# Mutating a nanobody against a Schistocerca harmonin-like protein

A cysteine lies on a strand of this harmonin-like protein from Schistocerca, at a site that mixes hydrophobic and charged side chains. The binder is a nanobody.

Target sequence, possibly a single domain of the protein: MRCVVQVDVVLLMDAADRRFGFSVAGGQDDGASARVDHVQPGSPADKADLEVGDEILEVNGRSLEDASHTEVISHIHQCIRSRTICLRVKRRSGNRLGE

Starting nanobody: QVQLVESGGGLVQAGGSLRLSCAVSGRTENIVMAGWFRQAPGKEREFVATILWSSGKALYADSVKGRFTISRDTAKNMVFLQMNSLKIEDTALYYCAVNLRVKGGSLPPGDDNQYWGQGTQVTVSS

Modelled complex:
């Protein structure tokens, strides 16, 4: 049985490389929801416990429900100006239970 | 209309403390996160601290970690920055900012529904 949770994850952009340290796959035009595809070890994303497979629901309070992949990337890039990004994610914990 | 008003800035000796406040008014029912930023003359605006409205989890710039504490009061829609062990390099104009959730609609590209105060000056002297 899988548990689904929504959690807000906040990242501070790394000052040295100006990156948050995650990548995204999917979008409305891809037939799949936007989700975290990769988390670079030691990055802000890793330190904030963002996980591969997290479905990204919002970026800084902006819904991605109808966003194409390109639009998702665009919304994330816009967060560079504030140097912080808040992701609301939907996480399934079925494969992680019993840890 | 959303308004942010900072207060608590001033002149303080190095090693001293100040507490900044930011009152958020208007349409505030969907605050996602709040933060403090600062800008010294001739420099780019830099991130100081942010707090998630929902959980109270905070993040800090390395230059202030251990000396500054951000907090919020969700009942009064206020954001605070306690600044301890102040250094001359902390001298700057300090801005409060919030992001509000976008309900059901889209905003133009580049618009993240973010609102800024006018800033409050902090001057640290030796």
């Amino acid at each position: 049985m899988r548990c689904v949770v929504q959690v807000d994850v906040v990242l501070l952009m790394d000052a040295a490389d100006r990156r948050f340290g995650f990548s995204v796959a999917g979008g409305q035009d891809d037939g799949a929801s936007a989700r975290v595809d990769h988390v670079q070890p030691g990055s802000p994303a890793d330190k904030a416990d963002l996980e591969v497979g997290d479905e990204i629901l919002e970026v800084n309070g902006r819904s991605l429900e109808d966003a194409s992949h390109t639009e998702v990337i665009s919304h994330i890039h816009q967060c560079i100006r504030s140097r912080t990004i808040c992701l609301r994610v939907k996480r399934r914990s079925g494969n992680r239970l019993g840890e | 209309q959303v308004q942010l008003v900072e207060s608590g800035g001033g002149l303080v000796q190095a090693g001293g403390s100040l507490r900044l406040s930011c009152a958020v008014s208007g349409r505030t029912e969907n605050i996602v996160m709040a933060g403090w930023f600062r800008q010294a003359p001739g420099k780019e605006r830099e991130f100081v601290a942010t707090i998630l409205w929902s959980s109270g989890k905070a993040l800090y710039a390395d230059s202030v970690k251990g000396r500054f504490t951000i907090s919020r009061d969700t009942a009064k829609n206020m954001v605070f920055l306690q600044m301890n062990s102040l250094k001359i390099e902390d001298t700057a104009l300090y801005y409060c900012a919030v992001n509000l959730r976008v309900k059901g609609g889209s905003l133009p590209p580049g618009d993240d529904n973010q609102y800024w105060g006018q800033g409050t000056q902090v001057t640290v002297s030796s």

Every structure here, and every gain, loss or unchanged result, is a computational estimate rather than a measurement. Each step applies a mutation to the incumbent, the best design so far. Residues are numbered sequentially along each chain, not by an antibody scheme.

## S54A

True or false: S54A weakens predicted binding. True, it becomes weaker.

In the binder's CDR2, S54 forms a hydrogen bond with target D8. Alanine lacks the hydroxyl that makes this bond, which probably explains the loss, although the variant cannot be placed reliably on the target. The starting design remains the incumbent.

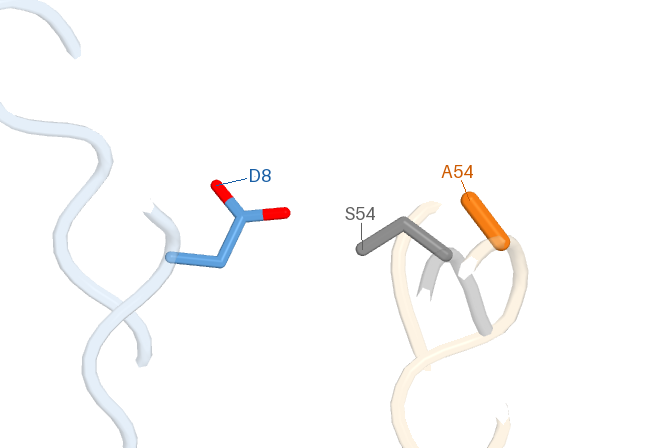
S54A beside target D8, with the old side chain gray, the new one orange and target residues blue. Each close-up shows one of several predicted models, with close polar atoms joined by dashes; some don't hold up in repeat predictions, and the text doesn't count them.

## T50D

Does T50D help or harm the modelled binding? It harms it greatly.

T50 in CDR2 only grazes target V10 and T84. No dependable arrangement emerges for the aspartate variant. A plausible cause is that a carboxylate here would be partly shielded from water, and neither target residue offers a positive charge in compensation. T50 stays.

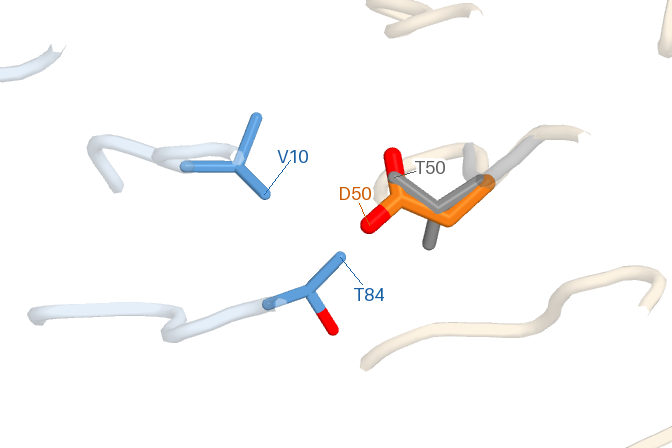
T50D laid onto the earlier design's pose, with target V10 and T84.

## R101E

Is the R101E variant predicted to bind less well than the incumbent? Yes, far less well.

The binder's R101, in CDR3, rests against target E58 and G61 and forms a salt bridge with E58, despite lying near the positive target R88. The variant's placement is uncertain, but glutamate would turn the attraction to E58 into repulsion. Any benefit from R88 seems insufficient, and arginine is kept.

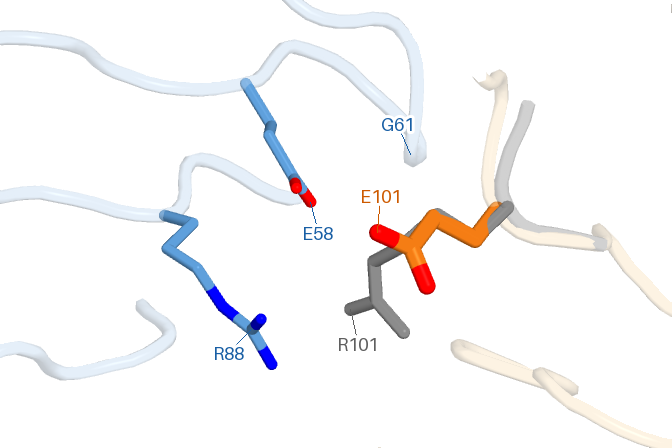
R101E with target E58, G61 and R88.

## R101D

True or false: R101D makes the nanobody a weaker binder in the model. True, and by a wide margin.

Aspartate brings the same charge as glutamate on a shorter side chain, and again no trustworthy complex results. The two acids together suggest that pairing with target E58 matters more than relieving repulsion from target R88. The incumbent is unchanged.

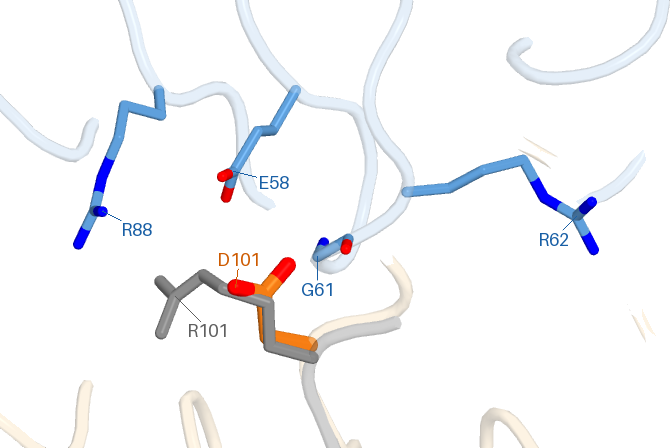
R101D superimposed on the earlier pose, with target E58, G61, R62 and R88.

## L52I

Put plainly, does L52I help or harm predicted binding? It harms it.

L52 in CDR2 lies against target D8, V10 and C86, spanning two strands. Isoleucine is equally large and also hydrophobic, but branches closer to the backbone. Its contacts cannot be established, so a poorer fit of shape is only an inference. Leucine is retained.

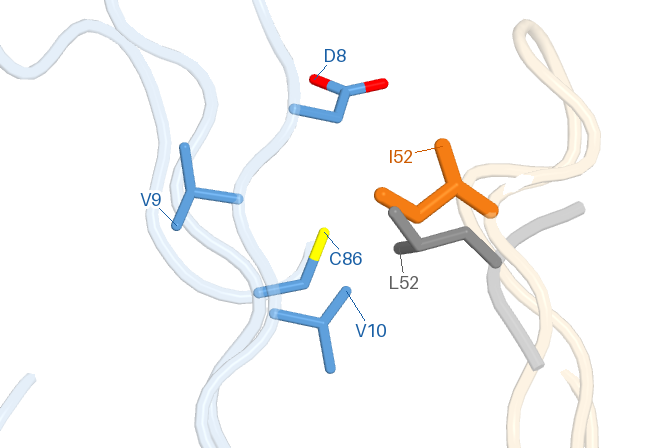
L52I with target D8, V9, V10 and C86.

## L52K

Should we expect the L52K variant to bind less well than the incumbent? Yes, much less well.

Lysine puts a flexible, charged side chain where leucine covers target V10 and C86. Target D8 might seem a partner for it, but the model finds no convincing way to seat the variant. Lost hydrophobic packing and the cost of burying a charge are likely causes. The mutation is dropped.

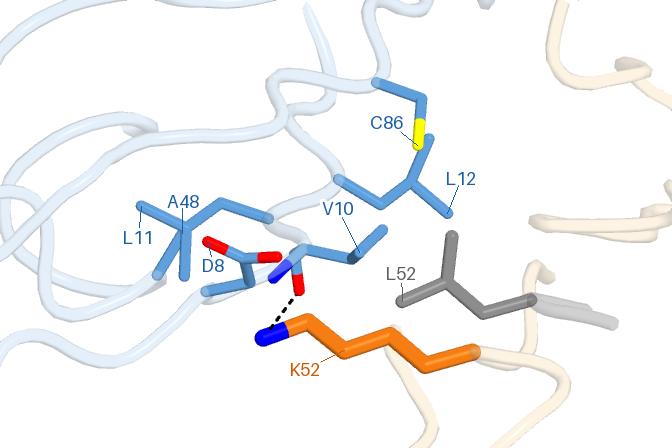
L52K with target D8, V10, L11, L12, A48 and C86.

## V102P

True or false: V102P lowers the computed affinity. True, it falls sharply.

V102 in CDR3 touches target R62 and shares a backbone hydrogen bond with target G61. Proline has no amide hydrogen and restricts the backbone's angles, so it could break that bond or bend the loop away. The variant's structure is too uncertain to tell which, and valine stays.

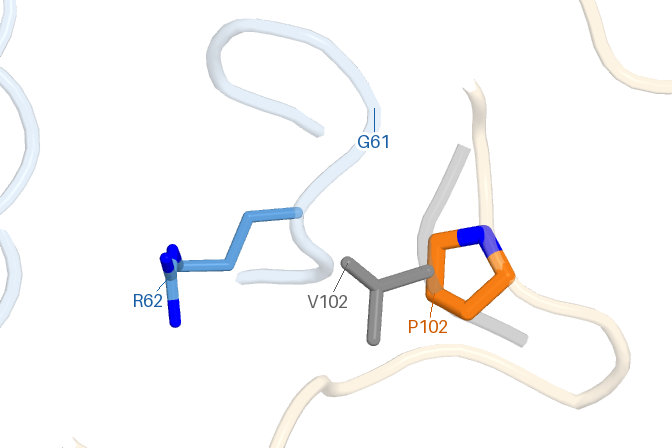
V102P with target G61 and R62.

## S54D

Is S54D a help or a harm to predicted binding? A harm.

Aspartate is polar, but it normally cannot donate a hydrogen bond to target D8 as serine can, and it brings a like charge. The variant has no reliable placement. Since alanine also loses ground, the missing hydroxyl is the simplest shared explanation. S54 is kept.

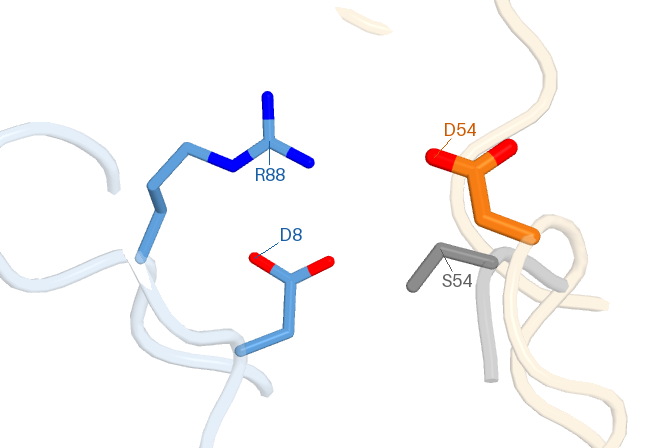
S54D with target D8 and R88.

## P109T

Does the P109T variant bind less well than the incumbent in the model? No, about as well.

P109 in CDR3 only brushes target Q78, and threonine makes no lasting contact. Elsewhere, binder V32 trades target C86 for G61, while binder N99 and V102 gain hydrogen bonds to the backbones of target N60 and S63, respectively. Binder S54 loses its bond to target D8, and binder R101 its contact with target G61. These shifts may roughly cancel. The starting design remains the incumbent.

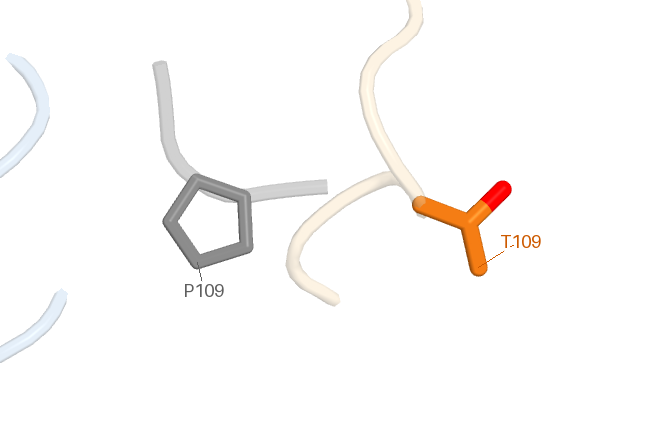
P109T, with the old binder laid onto the new pose.

## L107P

True or false: L107P makes the nanobody a weaker predicted binder. False, it becomes a stronger one.

L107 in CDR3 leans on target R62, which proline hardly reaches. Binder R101 also loses contact with target G61, but binder M33 now meets target T84 and binder N99 meets target N60. Proline may therefore act indirectly, favoring a loop shape that seats other residues better. The L107P design becomes the incumbent.

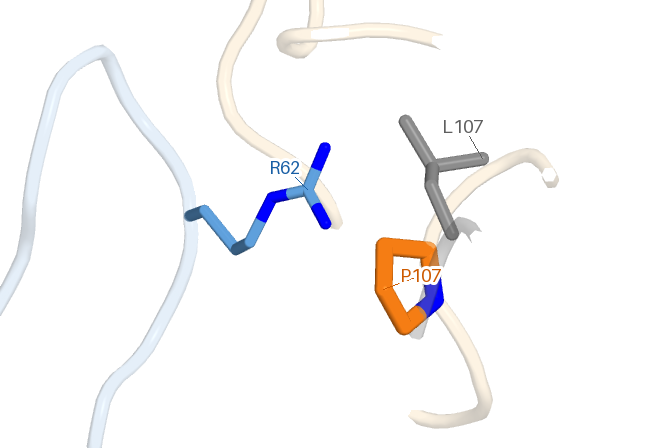
L107P with target R62.

## Q114E

Does Q114E help or harm the computed binding? It harms it.

Q114, late in CDR3, lightly touches target S82, whereas glutamate finds no steady partner. Binder V102 gains contact with target R62, but binder V32 loses target C86, and binder M33 and T50 both lose target T84. The added negative charge may shift the nanobody away from that strand. The mutation is not kept.

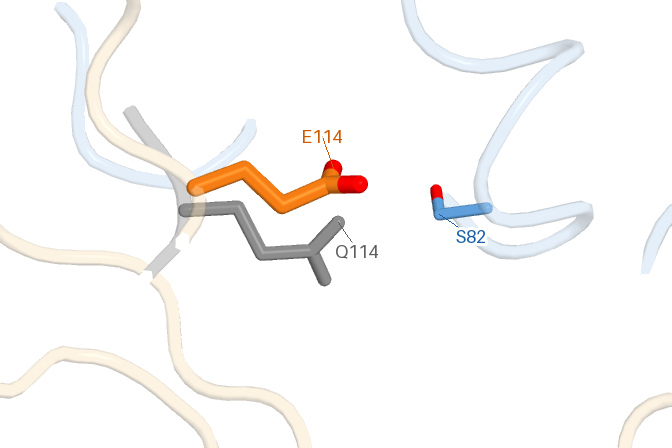
Q114E with target S82.

## L52V

Is the L52V variant expected to bind less well than the incumbent? Yes, less well.

Leucine reaches target D8, V10 and C86, while the shorter valine keeps only V10. Like isoleucine, valine branches right beside the backbone. Both results suggest that this position needs leucine's reach and shape as well as its hydrophobicity. L52 stays.

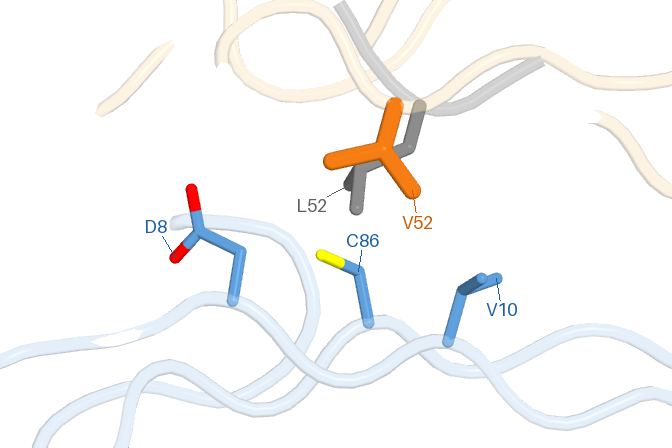
L52V with target D8, V10 and C86.

## V32T

True or false: V32T weakens the modelled binding. True, and severely.

V32 in CDR1 sits against target C86. Threonine has nearly the same shape but swaps a methyl for a hydroxyl, which may lose contact with water without gaining a hydrogen bond in return. The variant cannot be positioned with confidence, so this reading is tentative. The incumbent stands.

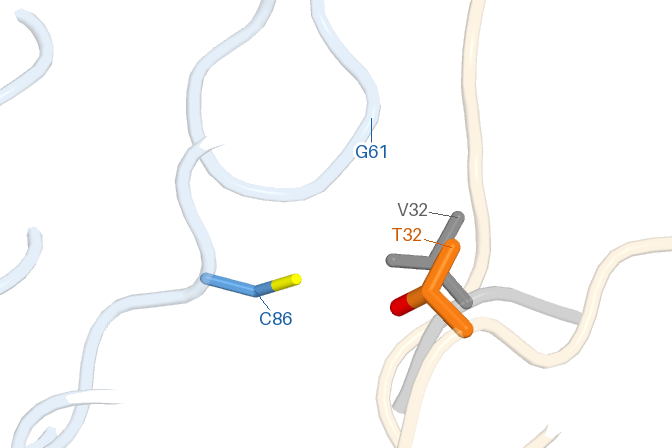
V32T with target G61 and C86.

## L52K

On the present incumbent, does L52K help or harm predicted binding? It harms it greatly, as before.

Leucine's fit against target D8, V10 and C86 again gives way to an unresolved complex. The proline now in CDR3 does not rescue lysine, which suggests that the difficulty is local to position 52. Leucine is retained.

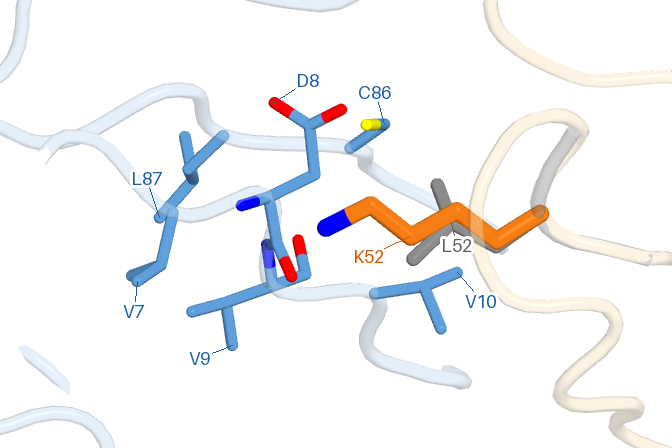
L52K overlaid on the earlier pose, with target residues including D8, V10 and C86.

## D112E

Is the D112E variant computed to bind less well than the incumbent? Yes, less well.

D112 in CDR3 makes glancing contact with target N60, R62 and Q78. Glutamate keeps the charge but holds no stable contact. Binder R101 and V102 gain contacts with target G61 and R62, while the M33 and N99 contacts that arrived with L107P disappear. The extra methylene may disturb the loop's seating. D112 stays.

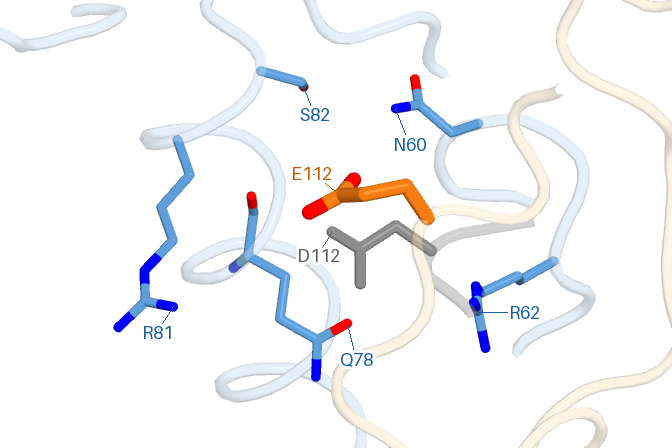
D112E with target N60, R62, Q78, R81 and S82.

## L100D

True or false: L100D reduces the predicted affinity. True, it drops steeply.

L100 in CDR3 only skims target N60 and G61, and the variant yields no credible complex, so the contacts do not explain a loss this large. Leucine may support the loop's own fold in a way that a charged aspartate cannot. The mutation is discarded.

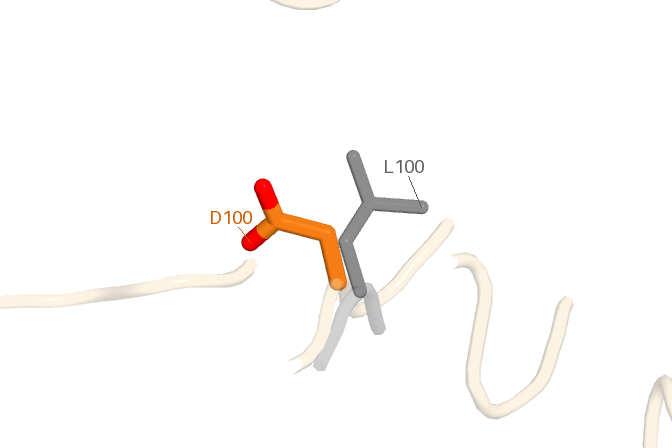
Close-up of L100D in the binder.

## Q114K

Plainly, does Q114K help or harm the modelled binding? It helps.

Glutamine grazes target S82, and lysine grazes both S82 and T84. Together with the loss from glutamate, this suggests a preference for positive over negative charge here. Both target residues are neutral, however, and such light contacts do not explain the gain. L107P+Q114K becomes the incumbent.

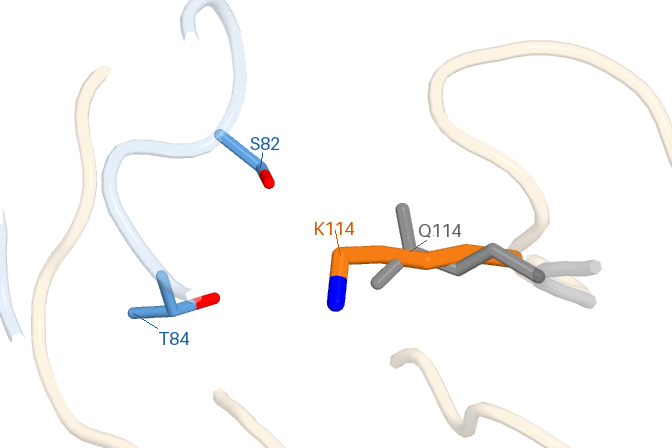
Q114K with target S82 and T84.

## L59G

Is the L59G variant predicted to bind less well than the incumbent? Yes, far less well.

L59 in CDR2 covers target V10, L11 and L12, whereas glycine keeps only a faint contact with L12. Binder M33 and K57 also lose their contacts with target T84 and V10, and binder S54 its hydrogen bond to target D8. Removing this hydrophobic side chain appears to loosen the surrounding interface. L59 is kept.

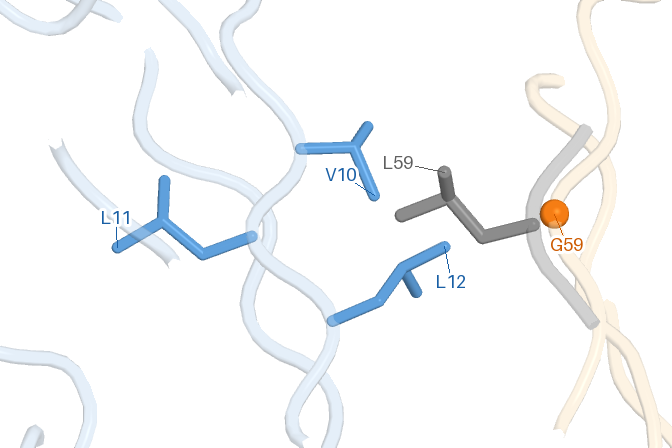
L59G with target V10, L11 and L12.

## The resulting design

The best design is L107P+Q114K. It is predicted to bind far better than the starting nanobody, with moderate confidence in the modelled interface.

Final sequence: QVQLVESGGGLVQAGGSLRLSCAVSGRTENIVMAGWFRQAPGKEREFVATILWSSGKALYADSVKGRFTISRDTAKNMVFLQMNSLKIEDTALYYCAVNLRVKGGSPPPGDDNKYWGQGTQVTVSS

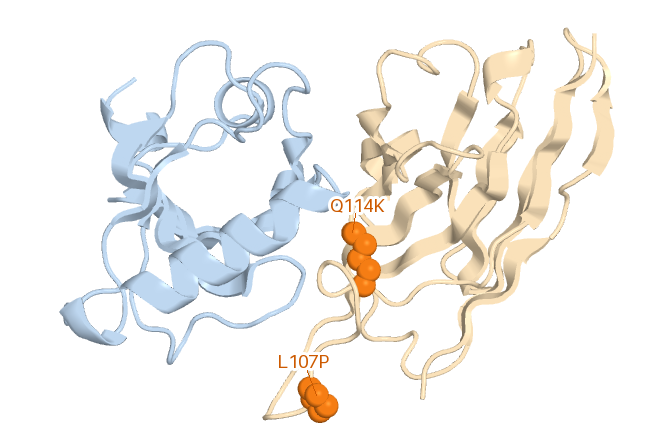
The whole final complex, with the target pale blue, the binder pale orange and the side chains that differ from the start as orange spheres.

The predictions favor closely fitted hydrophobic side chains over target V10, L11, L12 and C86: valine at binder position 32 and leucine at 52 and 59. Binder M33 and F47 share this surface, though no step tests them.

Around that patch, they favor a hydroxyl at binder 54 for target D8, arginine at 101 for target E58, and a backbone at 102 that can bond with target G61. The final model also pairs binder D111 with target R81 and bonds binder D112 to the backbone of target S82. Proline at 107 and lysine at 114 each improve predicted binding with little direct contact.

The predictions disfavor acids at binder 50, 54, 100, 101 and 114, polar replacements at 32 and 52, glycine at 59 and proline at 102. Even conservative changes, such as isoleucine or valine at 52, alanine at 54 and glutamate at 112, are expected to weaken binding.